The starting design is a 66-residue minibinder made of two helices joined by an acidic loop. Its target is adenylate kinase from Katanobacteria.

Target sequence: MKILVMGPQASGKGTQAELLSKTFDLPAISVGGLLRDLPEQHPLYASVRADLNAGRLVNTNVAVEVIKERISQPDCKNGYIMDGWARRTSDIEAFNPEPDWVLHIVIPRNESIKRITGRRICVADGKVYNIYTLPKEELEKCKGDLIQRDDDTEIAVNKRLEIYQTETIPVVEDFRKKGVLIEIDGMGLPDEVFSRVLSALELAEKSKA

Starting binder: SLEEIIKELKIKINKLIAEMPSLKGGDDDDEEKMSKEDKKKYEFLLEEIVFLLKILREVQERYASQ

A model of the two together, with the target as the first chain:
Amino acid sequence: MKILVMGPQASGKGTQAELLSKTFDLPAISVGGLLRDLPEQHPLYASVRADLNAGRLVNTNVAVEVIKERISQPDCKNGYIMDGWARRTSDIEAFNPEPDWVLHIVIPRNESIKRITGRRICVADGKVYNIYTLPKEELEKCKGDLIQRDDDTEIAVNKRLEIYQTETIPVVEDFRKKGVLIEIDGMGLPDEVFSRVLSALELAEKSKA
Amino acid sequence: SLEEIIKELKIKINKLIAEMPSLKGGDDDDEEKMSKEDKKKYEFLLEEIVFLLKILREVQERYASQ
Repeated sequence: MKILVMGPQASGKGTQAELLSKTFDLPAISVGGLLRDLPEQHPLYASVRADLNAGRLVNTNVAVEVIKERISQPDCKNGYIMDGWARRTSDIEAFNPEPDWVLHIVIPRNESIKRITGRRICVADGKVYNIYTLPKEELEKCKGDLIQRDDDTEIAVNKRLEIYQTETIPVVEDFRKKGVLIEIDGMGLPDEVFSRVLSALELAEKSKA
Repeated sequence: SLEEIIKELKIKINKLIAEMPSLKGGDDDDEEKMSKEDKKKYEFLLEEIVFLLKILREVQERYASQ
């Protein structure tokens, strides 16, 4: 079973992908993580590093080669959970994984902004906290300063959300037209979202029988 | 009561999810690097979370059948 997970920034898609991966015993493939963690001895390392260090998206053909190499491994023989692909139409034109299902996790724009702008990094332990979503007891576990990343400002977040709307939503709509899109309300606690994901997948699988 | 058990399971599950290193900052952020010890903690937490989610689903089904 091949599942592609999509959603705007801070939608919780990474959490859901990890839970699905463990629940179905399928590898979780983060394309961003795959590219970032490419070994130094890999033939494409220098090309990938050059793009990442410049803050650019990795060349699409290079990314496709790395993805194809990864999914050819024996642990992917029964499928996989993929995140971080299909951000724009050209991704699918270069490589279409032909997922059985696409999970589109949706939250309102103002919730994305709240989740991202509330993000802090604890200088004492290097862990990530959120000043809007965590209770004070949890925030007090940081034994140092809480700092905001430069790209977690509202201006930066709005820019990334506009790109999602203009570049990624057309890909979502293409999958909807193909009948493989499952839209999930990403509001609430992670366990509640996962319950919706499982219920929707069960219904979708039954409709194929 | 089954209702109290469901409430307690949800609290436990979401607390454990919040403690996972890759999940805390990582919806669309991939900058976290895990030590060998953090990887072991991550795998242990993930196994526990999924186990508790299975229990929660079973208890919810029993509650719904009453």

The binder's first helix lies against target L189, P190 and D191, and its second against target L19, K22 and F194. The loop reaches toward target R36, R119 and R149. All structures and binding outcomes here are computed, and none has been measured experimentally.

Each variant mutates the incumbent, the best binder so far. Mutations always refer to binder positions.

## Variant 1

Binder I17 rests on target P190, E31 grazes target R36, and R57 forms a salt bridge with target E202. What happens to binding with I17M + E31Q + R57Y?

Result: Predicted binding decreases. The variant has no reliable placement on the target. Losing the salt bridge or the fit at P190 could contribute, but no single mutation can be blamed.

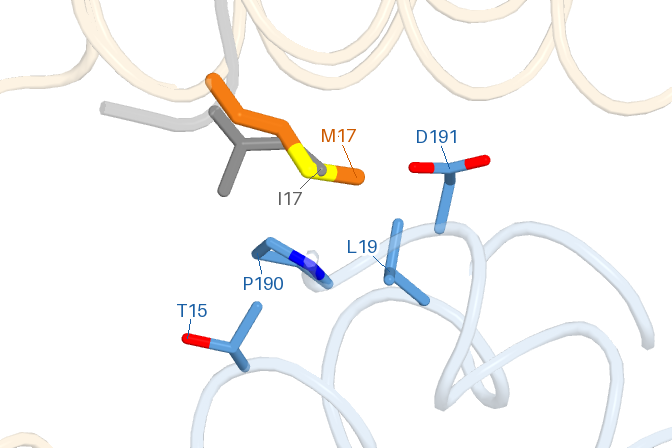
I17M beside target T15, L19, P190 and D191, with the old side chain gray, the new one orange and target residues blue. Each close-up shows one of several predicted models, with close polar atoms joined by dashes; the description keeps to bonds found in a majority of the models.

## Variant 2

Could I17Y alone, replacing the isoleucine against target P190, give the binder a tighter hold?

Result: No, the predicted hold is far looser. No dependable bound structure emerges. Tyrosine may be too large here, and the earlier methionine variant is also compatible with a preference for a compact, branched side chain.

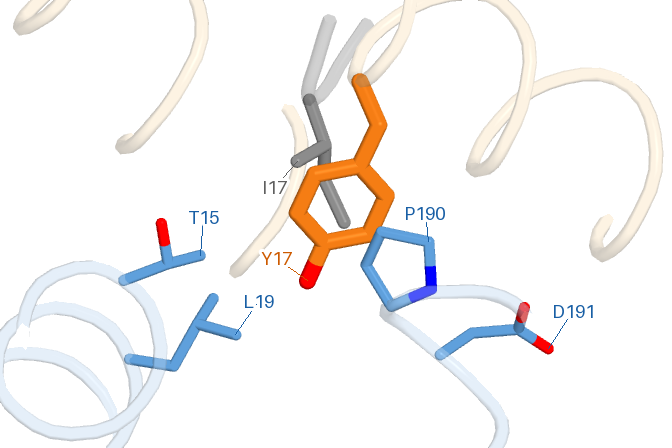
I17Y with target T15, L19, P190 and D191.

## Variant 3

Binder Y42, in the second helix, hydrogen-bonds to target E18. Is Y42F an improvement or a regression?

Result: A predicted improvement, and Y42F is carried forward. F42 packs against E18, while binder D29 loses its salt bridge to target R119. The ring may settle better without its hydroxyl, whose hydrogen bond may have offered little over one to water.

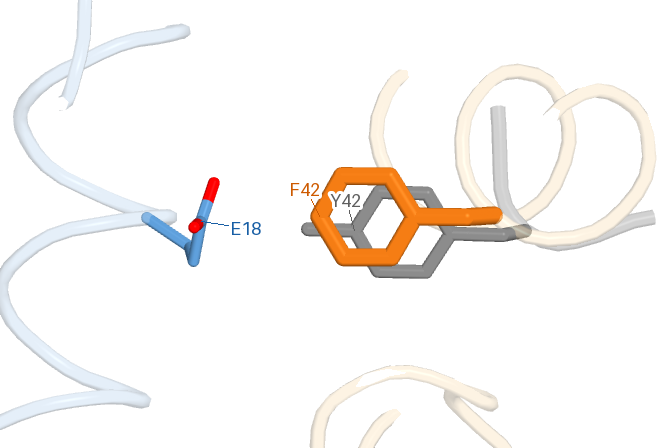
Y42F next to target E18.

## Variant 4

Binder N14 contacts target L189 and D191, hydrogen-bonding to both the backbone and side chain of D191. In the loop, G25 skims target R119 and V128, and E31 now hydrogen-bonds with target S30 and R36. Would N14R + G25F + E31W make the binder better?

Result: Probably not; it looks far worse, with no credible complex predicted. Arginine may fail to reproduce asparagine's short hydrogen bonds, though either bulky loop mutation could also be responsible.

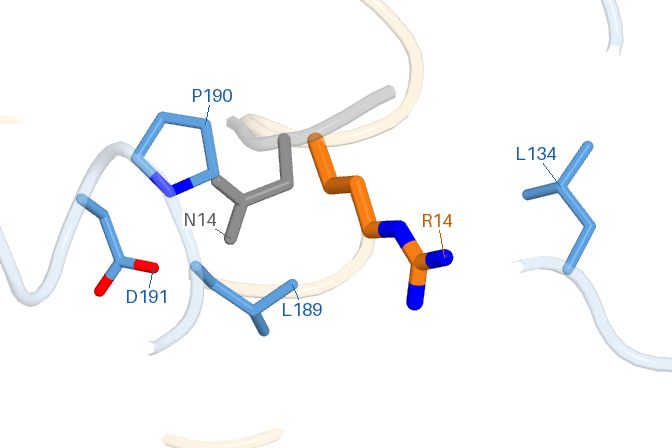
N14R overlaid on the incumbent's pose, near target L134, L189, P190 and D191.

## Variant 5

Binder L53, in the second helix, nestles against target L19, D191 and F194. Does L53F disrupt association?

Result: No, predicted association is about the same, and the incumbent keeps leucine. F53 retains target D191 and F194 but trades L19 for S195 and L198. Binder R57 gains contact with L198, while binder K10 loses a salt bridge to target E192. The gains and losses plausibly cancel.

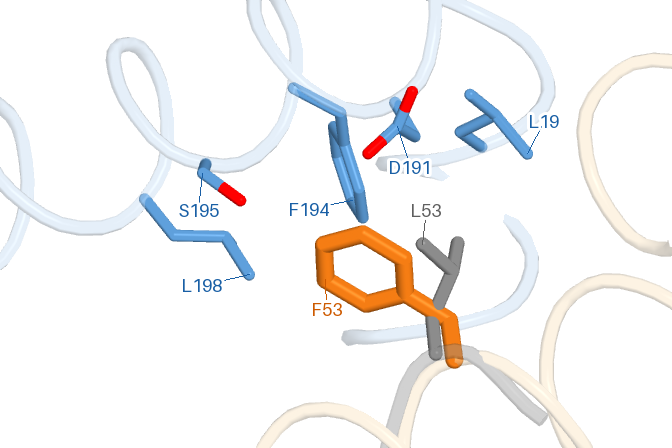
L53F among target L19, D191, F194, S195 and L198.

## Variant 6

Does L53K, at the same site against target L19, D191 and F194, reduce affinity?

Result: Yes, predicted affinity falls sharply, and the binder's position becomes uncertain. Although D191 offers an opposite charge, burying lysine beside L19 and F194 probably costs too much, whereas nonpolar leucine and phenylalanine both fit.

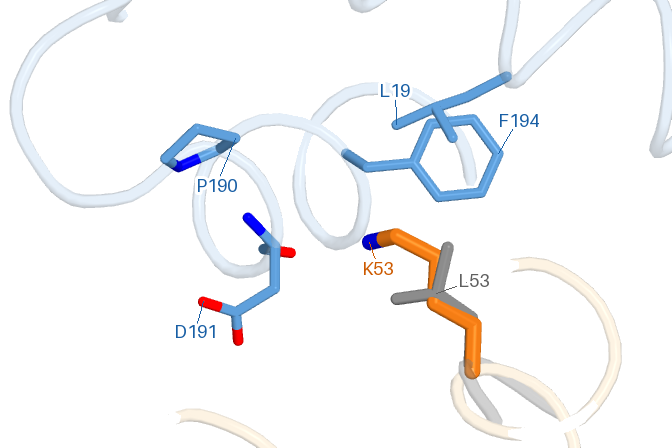
L53K overlaid on the incumbent's pose, near target L19, P190, D191 and F194.

## Variant 7

In the incumbent, loop residue D28 only brushes target A10, S11 and K13. What happens to binding with D28F?

Result: Predicted binding decreases. The binder shifts, and F28 lies against target V31, G32, L35 and L57. The ring finds hydrophobic partners, but reaching them may compromise the fit elsewhere.

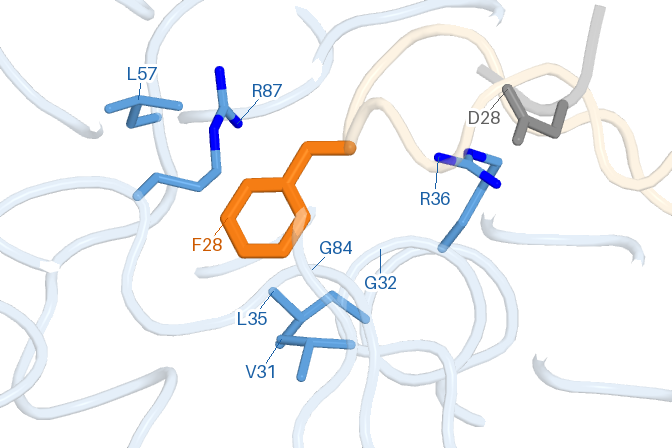
D28F with the old binder overlaid on the new pose, near target V31, G32, L35 and L57.

## Variant 8

Could N14P, replacing the first-helix asparagine that touches target L189 and hydrogen-bonds to D191, tighten the hold?

Result: No, the modelled hold is far looser, and no trustworthy pose remains. Proline cannot supply asparagine's side-chain hydrogen bonds and tends to break helices, so either effect could explain the loss.

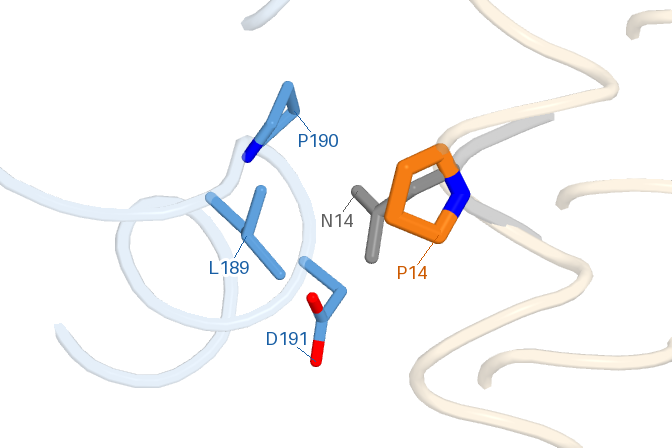
N14P overlaid on the incumbent's pose, beside target L189, P190 and D191.

## Variant 9

Binder R57, late in the second helix, pairs with target E202. Is R57W an improvement or a regression?

Result: A large predicted regression, leaving the bound arrangement unresolved. Tryptophan removes the positive charge and adds rigid bulk where a flexible chain may fit better. Variant 1, which included R57Y, is consistent with this reading.

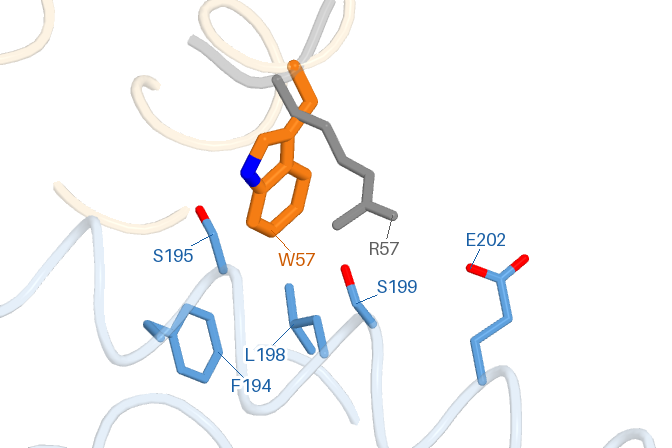
R57W near target F194, S195, L198, S199 and E202.

## Variant 10

Loop residue G26 makes no lasting contact with the target. Would G26F make the binder better?

Result: Probably not; the prediction looks worse. The binder moves, and F26 only grazes target R119 and R149. Binder R57 gains contact with target L198, but K10 loses its salt bridge to target E192. The loop may need glycine's flexibility more than these light contacts.

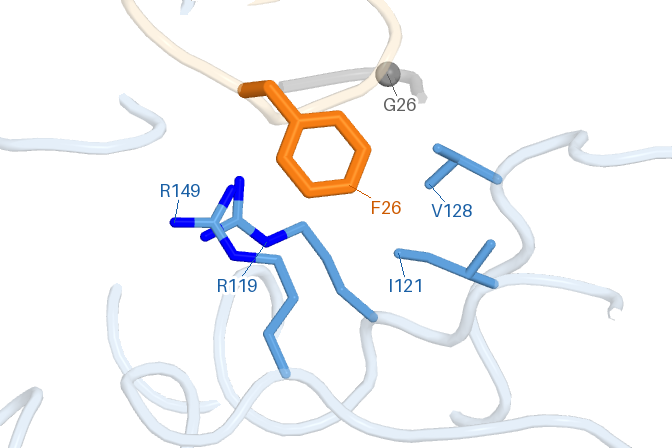
G26F with the old binder overlaid on the new pose, near target R119, I121, V128 and R149.

## Variant 11

In the first helix, P21 has no steady partner and K24 lightly touches target V128. In the second, E47 both packs against and forms a salt bridge with target K22. Does P21V + K24R + E47D disrupt association?

Result: No, predicted association is strongly promoted, and all three mutations join Y42F in the incumbent. V21 brushes target T15, R24 brushes target G14, T15 and E18, and D47 keeps the salt bridge. Binder S22 gains a hydrogen bond to the backbone of target V128, and binder D27 gains one to target T15, which binder L23 no longer packs against.

Since the new side chains add little contact themselves, the benefit may be indirect. Replacing proline could let the helix end and loop reseat, but no variant isolates that mutation.

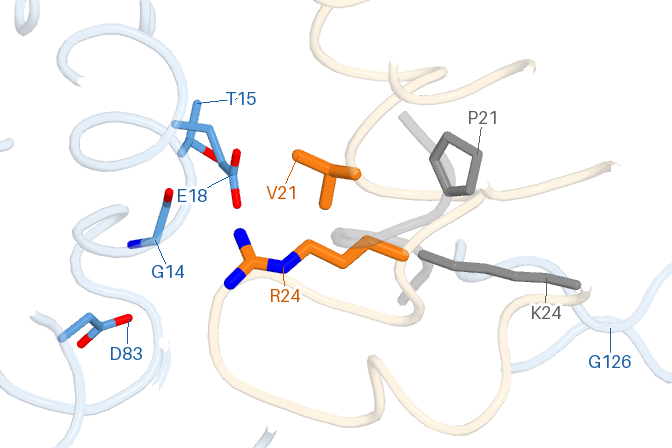
K24R and P21V with target G14, T15, E18, D83 and G126.

## Variant 12

Binder L23 now skims target K127, E31 sits near the like-charged target E18, and L53 rests on target L19, D191 and F194. Does L23F + E31R + L53Q reduce affinity?

Result: Yes, predicted affinity decreases. F23 packs against K127, R31 forms a salt bridge with E18, and Q53 hydrogen-bonds to D191 while keeping F194 but losing L19. Binder I13 and I17 gain contact with D191, yet binder N14 loses its packing and side-chain hydrogen bond there, and K10 loses target E192. Polar glutamine may disturb this patch enough to outweigh the gains, although the mutations' effects cannot be separated.

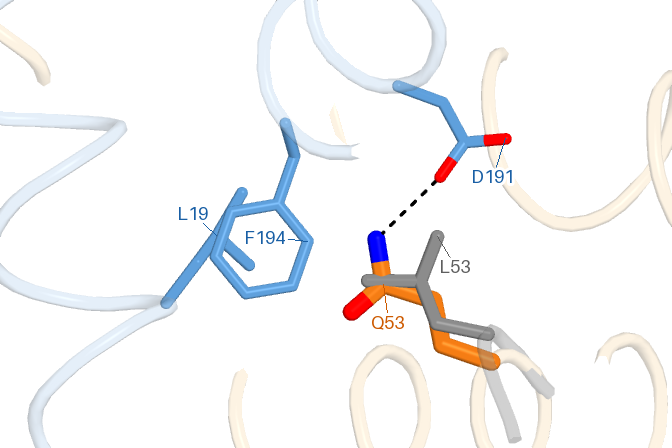
L53Q among target L19, D191 and F194.

## Variant 13

Binder G25 and G26 both graze target V128, and G26 also target R119. Binder L53 still meets target L19, D191 and F194. What happens to binding with G25K + G26D + L53Q?

Result: Predicted binding decreases greatly, with no convincing docked structure. L53Q also appeared in the milder loss of variant 12, so removing both glycines may add harm, though the other mutations there may have compensated.

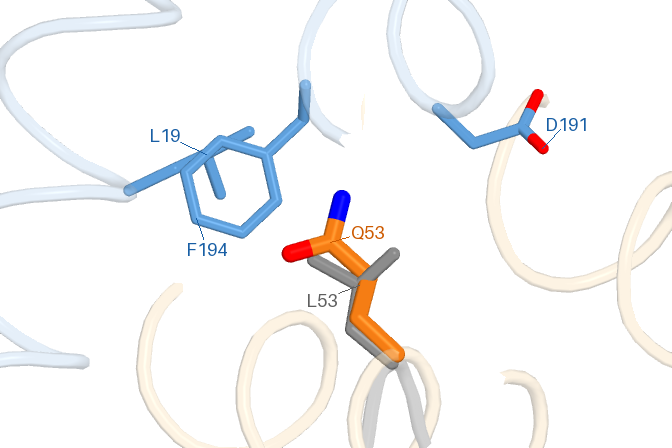
L53Q overlaid on the incumbent's pose, beside target L19, D191 and F194.

## Variant 14

Binder V21 brushes target T15, and F42 lies against target E18. Loop residue E32 forms a salt bridge with target R36, close to the like-charged target D37. Could V21L + E32L + F42Y tighten the hold?

Result: No, the predicted hold is looser. L21 still only brushes T15, L32 moves to target V128, and Y42 adds a hydrogen bond to E18. Binder N14 loses its packing on target D191 and its bond to that backbone, while S22 loses its bond to target V128. Giving up the R36 pairing and undoing the helpful Y42F may both contribute.

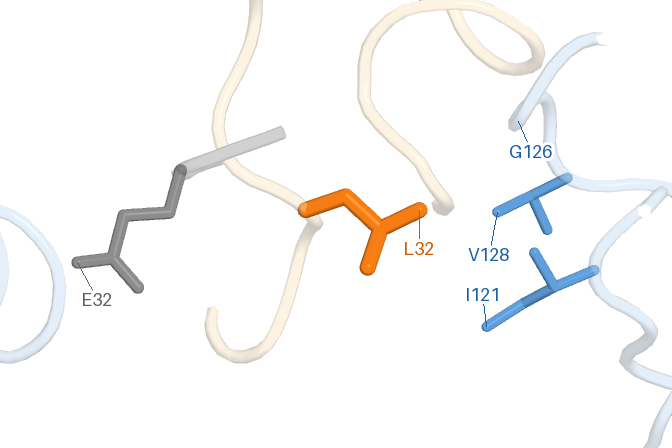
E32L with the old binder overlaid on the new pose, near target I121, G126 and V128.

## Variant 15

Binder N14 hydrogen-bonds to target D191, L46 leans on target E18 and K22, and L53 contacts target L19, D191 and F194. Is N14H + L46E + L53M an improvement or a regression?

Result: A large predicted regression. The pose is too uncertain for contacts to explain it. Histidine may fit poorly at D191 and glutamate may be repelled by E18, while methionine's share is unknown.

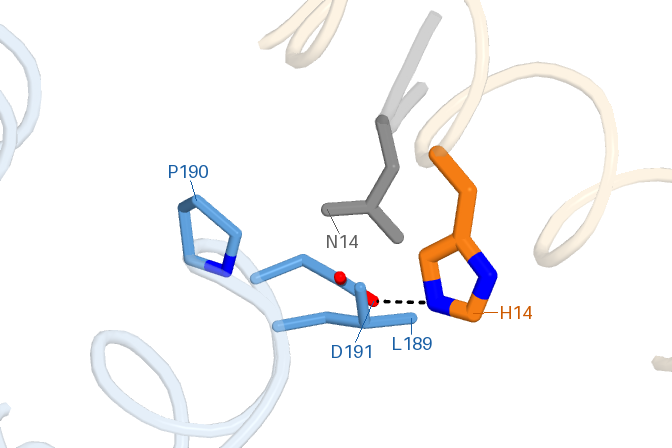
N14H beside target L189, P190 and D191.

## The final design

The best design is variant 11, carrying P21V + K24R + Y42F + E47D. It is predicted to bind far better than the start, with a confidently modelled interface.

Final binder: SLEEIIKELKIKINKLIAEMVSLRGGDDDDEEKMSKEDKKKFEFLLDEIVFLLKILREVQERYASQ

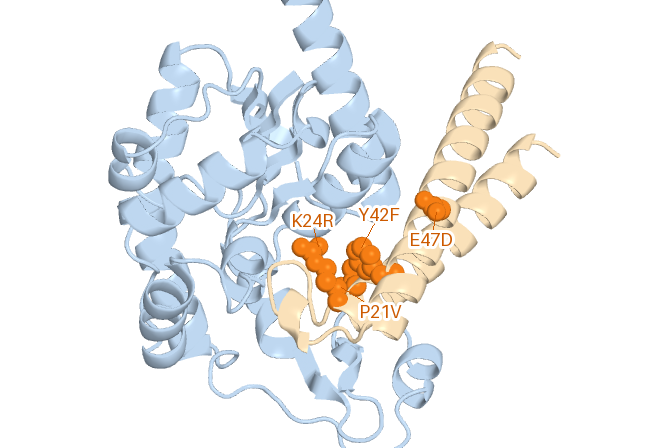
The final complex, with the target pale blue, the binder pale orange and side chains that differ from the start as orange spheres.

## What this target wants

Around target L19 and L189 to F194, the predictions favor a hydrogen-bonding asparagine at binder position 14, a compact isoleucine at 17, and nonpolar leucine or phenylalanine at 53. Nearby, arginine at 57 fares better than a large aromatic.

At target E18 and K22, they favor phenylalanine over tyrosine at binder position 42, accompanied in the best design by nonpolar L46 and V50 and acidic E43 and D47. Binder V21, R24 and D47 are supported only as a group.

The favored loop keeps its glycines and stays acidic, with binder D28, D30 and E32 pairing with target K13, R149 and R36, respectively. The predictions argue against phenylalanine at loop positions 26 or 28, proline at 14, tyrosine at 17 and lysine at 53, and against new contacts that come at the expense of binder N14's hydrogen bonds to target D191.